Substitutions in a nanobody directed at an SHSP domain-containing protein

The starting design was a 126-residue nanobody (VHH) that lay across strands and helices of an SHSP domain-containing protein from flowering plants (Mesangiospermae), touching it through CDR3, CDR2 and part of the framework. All structures and binding outcomes described here were predicted by computation, and none was measured.

Target sequence: MPLNEPMMNDKGSNSTPKHKKLKSIGLPKPRPQTCTDLVVSPEGAENQSVADVVDDGPIADWVKITVKETKNSFEVFALVPGLLRHEVRIQSDPAGRLIITGEPEQLDNPWGITPFKKIVSLPSRIDPLRTSAVISLHGRVFIRAPFEQ

Starting nanobody sequence: QVQLVESGGGLVQAGGSLRLSCAVSGRTFRVEAMGWFRQAPGKEREFVAGIQWFDGTTYVADSAKGRFTISRDNAKNSVYLQMDSLKPEDTALYYCAARLRYYDESTDEIVIKPYWGQGTQVTVSS

Co-folded model of the target and the binder:
């Protein structure tokens, strides 16, 4: 049976979600809807700008995605506070695209959680059938996408 | 326990066809994607084709495009690879792979990870 742990307890009375969008748009936007700087990871040789993240459809600035390259894989962390674990889907393709989809069952939820489809374009090819993920409580998603071999 | 069972390999002449099958057995999981990798002697394992369970989207490697077709039977948790116009270069051990989604009670998490079959040999003679 599904484990759809619905909850979060605390509430997401975190009403800020409605304003995240404005804040993201008003502030450092070198690219309209992309986290080209890998969100604070400009170290190492060409680490900066290694992955582009865009929305396919409505903008969901409340979703935060961080991408890190390791020796043999990309590691992708997504924060989707308030989304239930069964509402998350992860797809990948060999060209290095990861698609993270959130489909909240309750569209009129009071937390500002909206449907979204994030396209994460990784800088090199991956093996789509070897991509793994762990979806934890509190909207934490970890994805490991090994390089193509 | 989860197991992937492959069948359909064999010896065939160049220009011929084979159909590979793979079924996932076991309990308490959902299929996220299934597909095929292959490994020729002296080469690294390479992706051949895959199909996403949610919407049926398929991906086929450039070396197989136009010749191989992947399909599925959702009710049987099975994937098929129709291989037409086979070439000697297609000779390899073909592995079924599945990304399976399940709930892990020990960590209270949903886990999605790959599982592999043991492989079925395809040999294409000149």
């Amino acid at each position: 049976m599904p484990l759809n742990e619905p909850m979060m307890n605390d509430k997401g009375s975190n009403s800020t979600p409605k304003h995240k969008k404005l804040k993201s748009i008003g502030l450092p936007k070198p690219r309209p809807q992309t986290c080209t700087d890998l969100v604070v990871s400009p170290e190492g040789a060409e680490n900066q700008s290694v992955a582009d993240v865009v929305d396919d459809g409505p903008i969901a600035d409340w979703v935060k995605i961080t991408v890190k390259e390791t020796k043999n894989s990309f590691e992708v962390f997504a924060l989707v506070p308030g989304l239930l674990r069964h509402e998350v889907r992860i797809q990948s393709d060999p060209a290095g695209r990861l698609i993270i989809t959130g489909e909240p069952e309750q569209l009129d939820n009071p937390w500002g959680i909206t449907p979204f489809k994030k396209i994460v374009s990784l800088p090199s090819r991956i093996d789509p059938l070897r991509t793994s993920a762990v979806i934890s409580l509190h909207g934490r998603v970890f994805i490991r996408a090994p390089f193509e071999q | 326990q989860v197991q992937l069972v492959e069948s359909g390999g064999g010896l065939v002449q160049a220009g011929g066809s084979l159909r590979l099958s793979c079924a996932v057995s076991g309990r308490t999981f959902r299929v996220e994607a299934m597909g095929w990798f292959r490994q020729a002697p002296g080469k690294e394992r390479e992706f051949v084709a895959g199909i996403q369970w949610f919407d049926g989207t398929t991906y086929v490697a450039d070396s197989a495009k136009g010749r191989f077709t992947i399909s599925r039977d959702n009710a049987k948790n099975s994937v098929y690879l129709q291989m037409d116009s086979l070439k000697p270069e297609d000779t390899a051990l073909y592995y079924c792979a599945a990304r399976l989604r399940y709930y892990d009670e020990s960590t209270d998490e949903i886990v999605i990870k790959p599982y592999w079959g043991q492989g079925t040999q395809v040999t294409v003679s000149s």

Numbering is sequential along each chain and follows no antibody scheme. In the nanobody's CDR3, Ile110 and Ile112 paired backbone to backbone with target strand residues Ile135 and Ala133. Nanobody Phe37, Phe47, Ala97 and Arg99 gathered around Leu129 on a target helix, while CDR2 lay along the target from Arg89 to Pro94.

The first step made R101Y in CDR3, where arginine had hydrogen-bonded to the backbone of target Arg85 and Val88. Following this substitution, the complex showed greatly impaired predicted binding, and the starting design remained the running best. The tyrosine bonded to the backbone of target Ile90 instead, and binder Arg99 came off target Leu129. A single hydroxyl probably could not replace arginine's several hydrogen-bond donors.

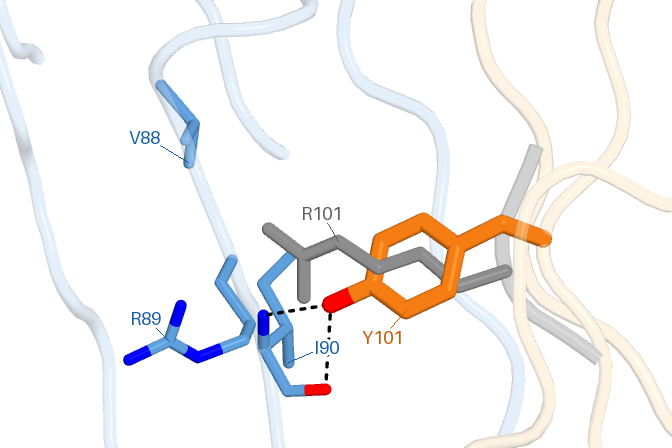
R101Y near target Val88, Arg89 and Ile90, with the old binder overlaid on the new pose (old side chain gray, new one orange, target residues blue). Here and below, any dashes link polar atoms that lie close in one sampled model; the discussion ignores those that don't recur across predictions.

The next step combined D55L in CDR2 with P114Y in CDR3. The aspartate had grazed target Gln91, and the proline had rested against target Arg130. The prediction was a much worse binder, and both were dropped. No reliable pose emerged, so contacts could not explain the loss, and neither substitution could be singled out.

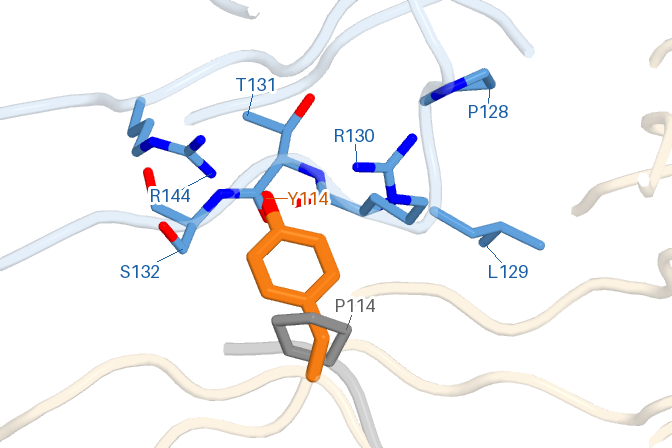
P114Y overlaid on the earlier design's pose, near target Leu129, Arg130 and Thr131.

I112S changed the CDR3 residue that met target Ala133 with both its backbone and its side chain. It seemed to diminish predicted affinity sharply and was discarded. The variant could not be placed on the target with confidence. Serine can form the same backbone bond, which suggested that the pairing also needed a nonpolar side chain to support it.

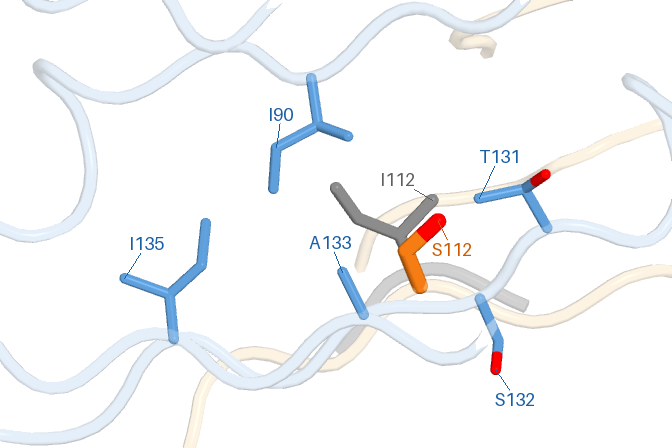
I112S overlaid on the earlier design's pose, near target Ile90, Ala133 and Ile135.

Q52Y replaced a CDR2 glutamine that lay against target Gln91 and hydrogen-bonded to the backbone of target Ser92. Following this substitution, modelled binding was impaired, and the running best stood. The tyrosine kept both interactions and added packing with Ser92, while binder Arg99 gained packing with target Thr131. These contacts did not explain the decline.

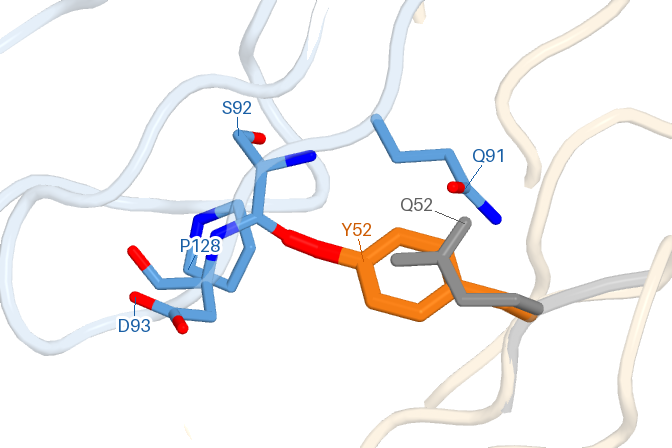
Q52Y beside target Gln91, Ser92, Asp93 and Pro128.

I112V shortened the CDR3 isoleucine facing target Ala133 by one carbon. The computed result was essentially no change in binding, and isoleucine was retained. Valine preserved both the backbone bond and the side-chain contact. Set beside serine, it suggested that a branched, nonpolar residue suited to a strand mattered more than exact length.

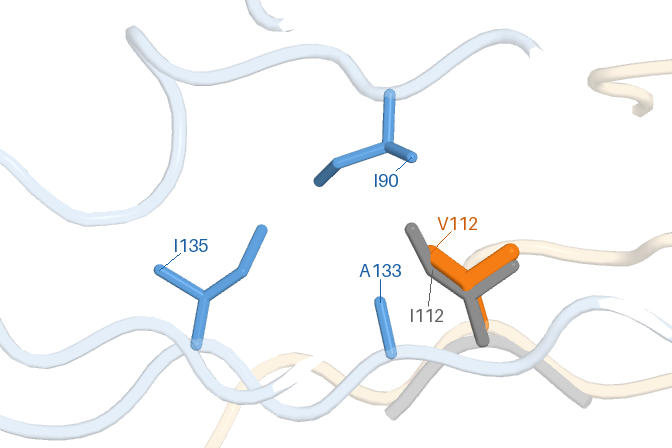
I112V among target Ile90, Ala133 and Ile135.

R101F and I110Y were made together in CDR3. The arginine had bonded to the backbone of target Arg85 and Val88, and the isoleucine had nestled against target Arg85, His86 and Ile135. The pair appeared to reduce predicted affinity greatly and was not kept. Phe101 met His86 and Ile135 but made neither of arginine's bonds, while Tyr110 kept its backbone pairing and packed only against Arg85. Among other shifts, binder Asp108 lost its salt bridge to Arg85, and target Arg89 gained one with binder Glu32 but also came close to the like-charged binder Arg30. Losing Arg101 plausibly contributed, as with R101Y, although neither substitution was tested alone.

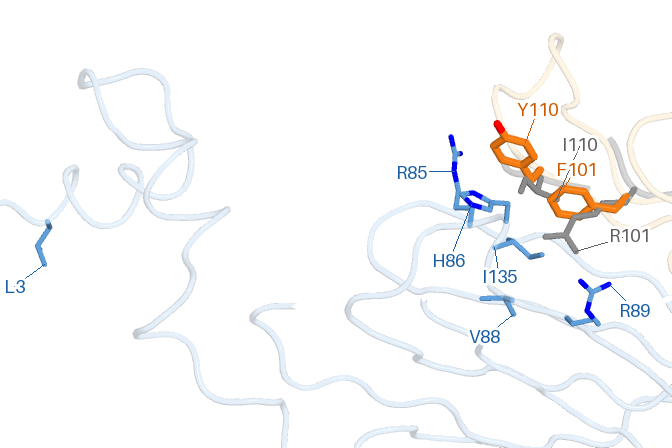
I110Y and R101F with target Arg85, His86, Val88, Arg89 and Ile135.

A97F and I112Y enlarged two CDR3 residues that had touched target Leu129 and Ala133, respectively. Following these substitutions, the complex showed weaker predicted binding, and neither was carried forward. Both rings kept those partners, and Tyr112 also packed against target Ile90 and bonded to its backbone. However, binder Arg99 lost its own bond to Ile90, and binder Phe47 and Gln52 lost packing with target Pro128 and Gln91. The combined bulk may have displaced existing contacts.

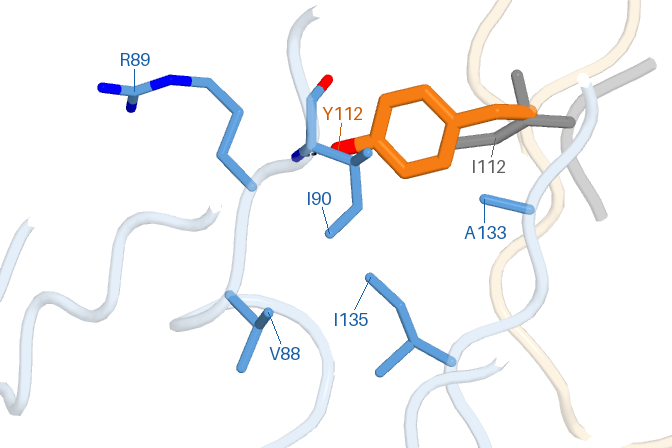
I112Y with target Val88, Arg89, Ile90, Ala133 and Ile135.

G35T in CDR1 came with Y103R in CDR3, at positions that had only brushed target Leu129 and Arg85, respectively. The prediction was a worse binder, so the running best was unchanged. Thr35 found no stable contact, and Arg103 brought its positive charge near Arg85. Binder Arg45 gained a salt bridge to target Asp127 and contact with Leu129, but binder Phe47 and Arg99 both left Leu129, and Phe47 also left target Pro128. Charge repulsion, disturbed packing or both could have been responsible.

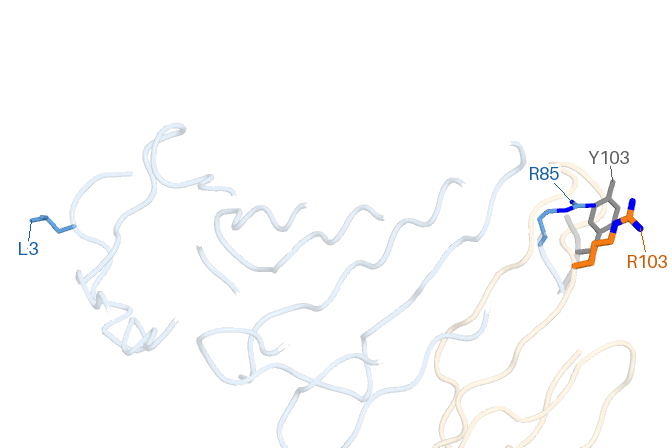
Y103R near target Leu3 and Arg85.

Y103F and V111I altered two CDR3 residues in marginal contact with target Arg85 and Ala133, respectively. Together they seemed to enhance predicted affinity, and this variant became the running best. Phe103 still only skimmed Arg85, whereas Ile111 now lay against target Val134. Added nonpolar contact along the paired strand was a plausible cause, but the two substitutions were not separated.

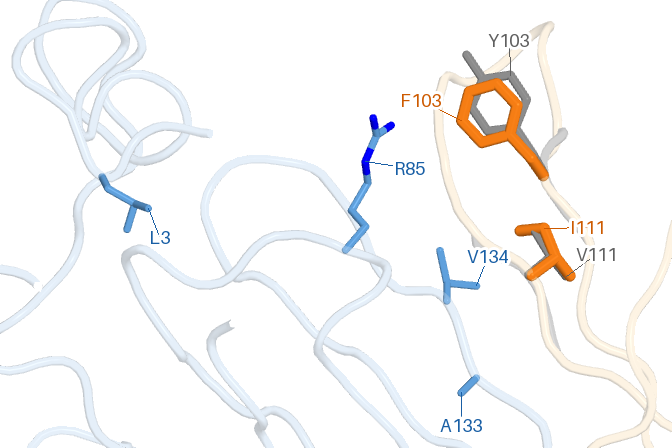
V111I and Y103F with target Leu3, Arg85, Ala133 and Val134.

On that background, K113E reversed the charge of a CDR3 residue that lightly touched target Ser132. Following the substitution, computed binding was about the same, and lysine stayed. Glutamate's contact with Ser132 was equally faint, so charge at this position probably mattered little.

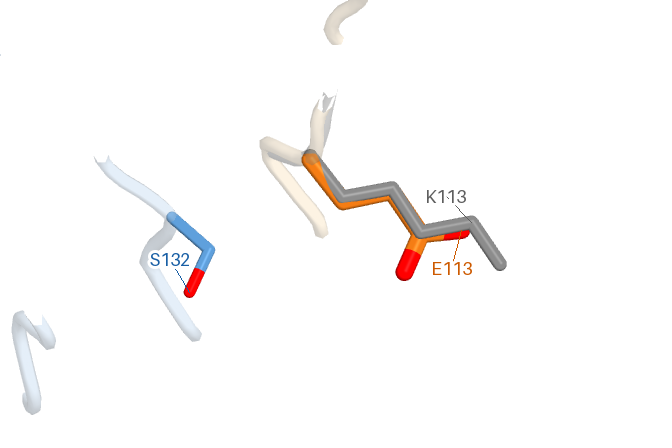
K113E beside target Ser132.

Q52E exchanged an amide for a carboxylate in CDR2, where the glutamine of the running best bonded to the backbone of target Ser92. The result was a far better predicted binder, which became the running best. Glu52 gave up that bond and rested against target Gln91, which also gained a hydrogen bond from binder Asp55. Binder Arg99 bonded to the backbone of target Pro128 in place of Thr131 and left target Leu129. No new salt bridge appeared, so the gain may have come from rearranged hydrogen bonds, although the contacts did not fully explain its size.

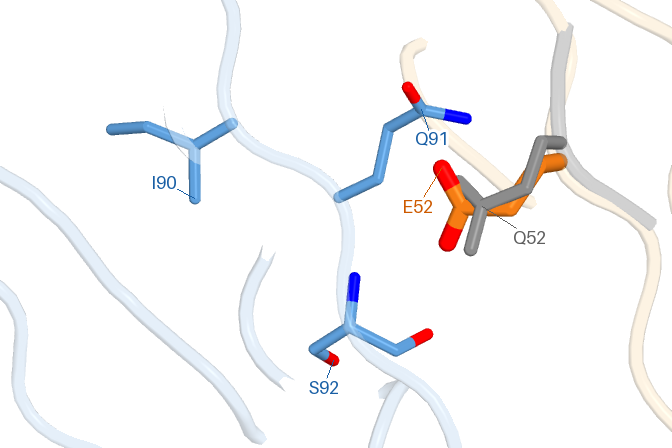
Q52E beside target Ile90, Gln91 and Ser92.

F103L removed the aromatic ring from the CDR3 position at the edge of target Arg85. It seemed to leave predicted affinity intact and was not adopted. Leucine made similarly little contact, suggesting that this peripheral site did not require a ring.

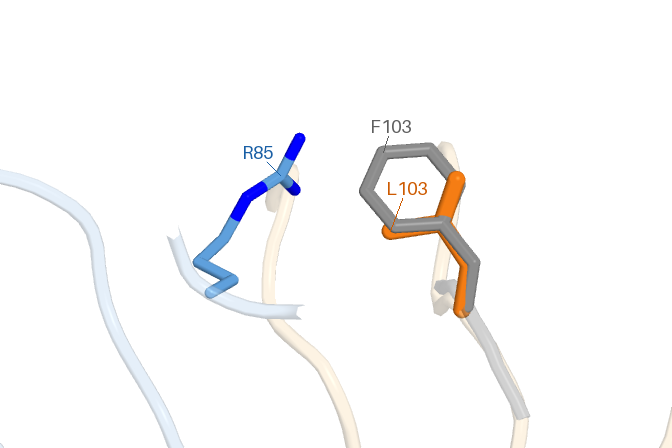
F103L near target Arg85, with the old binder overlaid on the new pose.

G50R in CDR2 was paired with E109S in CDR3. The glycine had scarcely reached target Leu129, while the glutamate had lain against target Val134 and Ser136 and hydrogen-bonded to the latter. Following these substitutions, predicted binding was severely impaired, and both were dropped. Arg50 pressed against target Pro128 and Leu129, Ser109 kept only the hydrogen bond, and the pose shifted. Despite some new contacts elsewhere, binder Phe37, Phe47 and Glu52 lost target Asp127, Pro128 and Gln91, respectively. Crowding at the helix and thinner packing on the strand were both possible causes.

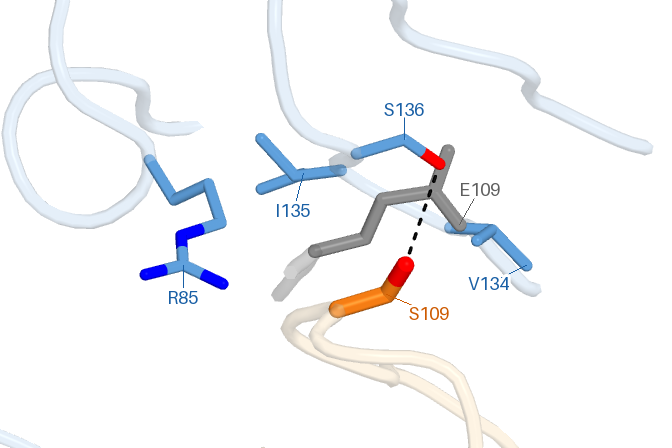
E109S near target Arg85, Val134, Ile135 and Ser136, with the old binder overlaid on the new pose.

A97Y put a large ring in place of the CDR3 alanine that touched target Leu129. The computed outcome was a much worse binder, and alanine was kept. Tyrosine still met Leu129, but the nanobody moved. Its Phe103 settled against target Arg85, while Phe47, Asp55 and Arg99 lost interactions with target Pro128, Gln91 and Thr131, respectively. Position 97 probably had little spare room, consistent with the earlier variant containing A97F.

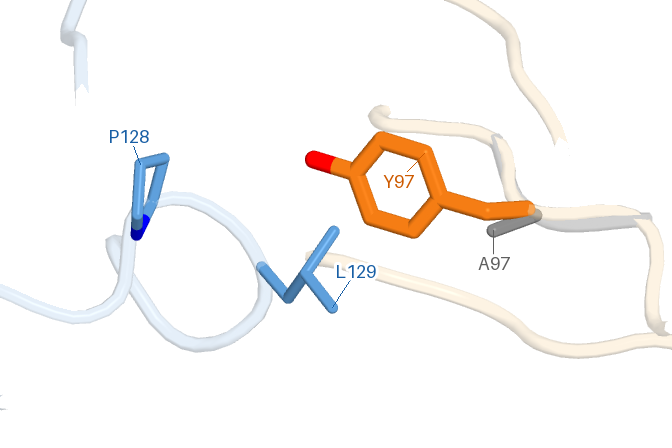
A97Y near target Pro128 and Leu129, with the old binder overlaid on the new pose.

D108G removed the side chain of a CDR3 aspartate that held target Arg85 through a salt bridge and a backbone hydrogen bond. It appeared to leave modelled affinity about the same and was not carried forward. Glycine kept the backbone bond, so the salt bridge probably added little, as is common for charge pairs exposed to water.

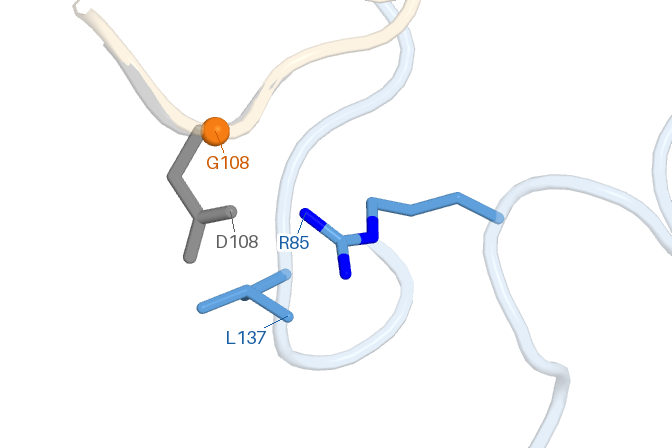
D108G near target Arg85 and Leu137.

The best design overall carried Q52E, Y103F and V111I. It was predicted to bind far better than the starting design, and its interface was modelled with confidence.

Final nanobody sequence: QVQLVESGGGLVQAGGSLRLSCAVSGRTFRVEAMGWFRQAPGKEREFVAGIEWFDGTTYVADSAKGRFTISRDNAKNSVYLQMDSLKPEDTALYYCAARLRYFDESTDEIIIKPYWGQGTQVTVSS

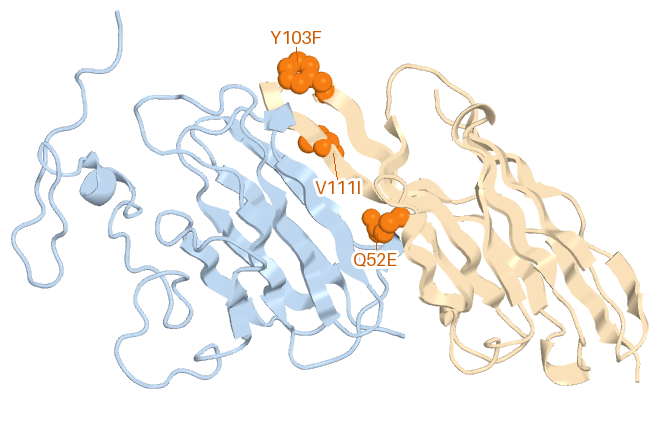
The final complex, with the target pale blue, the binder pale orange and the side chains changed by Q52E, Y103F and V111I as orange spheres.

The predictions favored a binder whose CDR3 paired with the target strand from Ala133 to Ile135 and backed that pairing with branched, nonpolar side chains: isoleucine at binder positions 110 and 111, and isoleucine or valine at 112. The benefit of Ile111 was seen only together with Phe103. They also favored arginine at binder position 101, bonding to the target backbone, and glutamate at 52, meeting target Gln91 alongside binder Asp55. Around target Leu129, the preferred arrangement kept the nanobody's framework rings Phe37 and Phe47 and its small Ala97.

The substitutions to avoid, by the same predictions, were serine at binder position 112 and tyrosine at 52, 97 or 101. Enlarging binder Gly35 or Gly50, or placing a positive charge at 103 near target Arg85, also looked unfavorable, though each was tried only in combination. The charge at binder position 113, the ring at 103 and the salt bridge from 108 could each be altered with little change in predicted binding.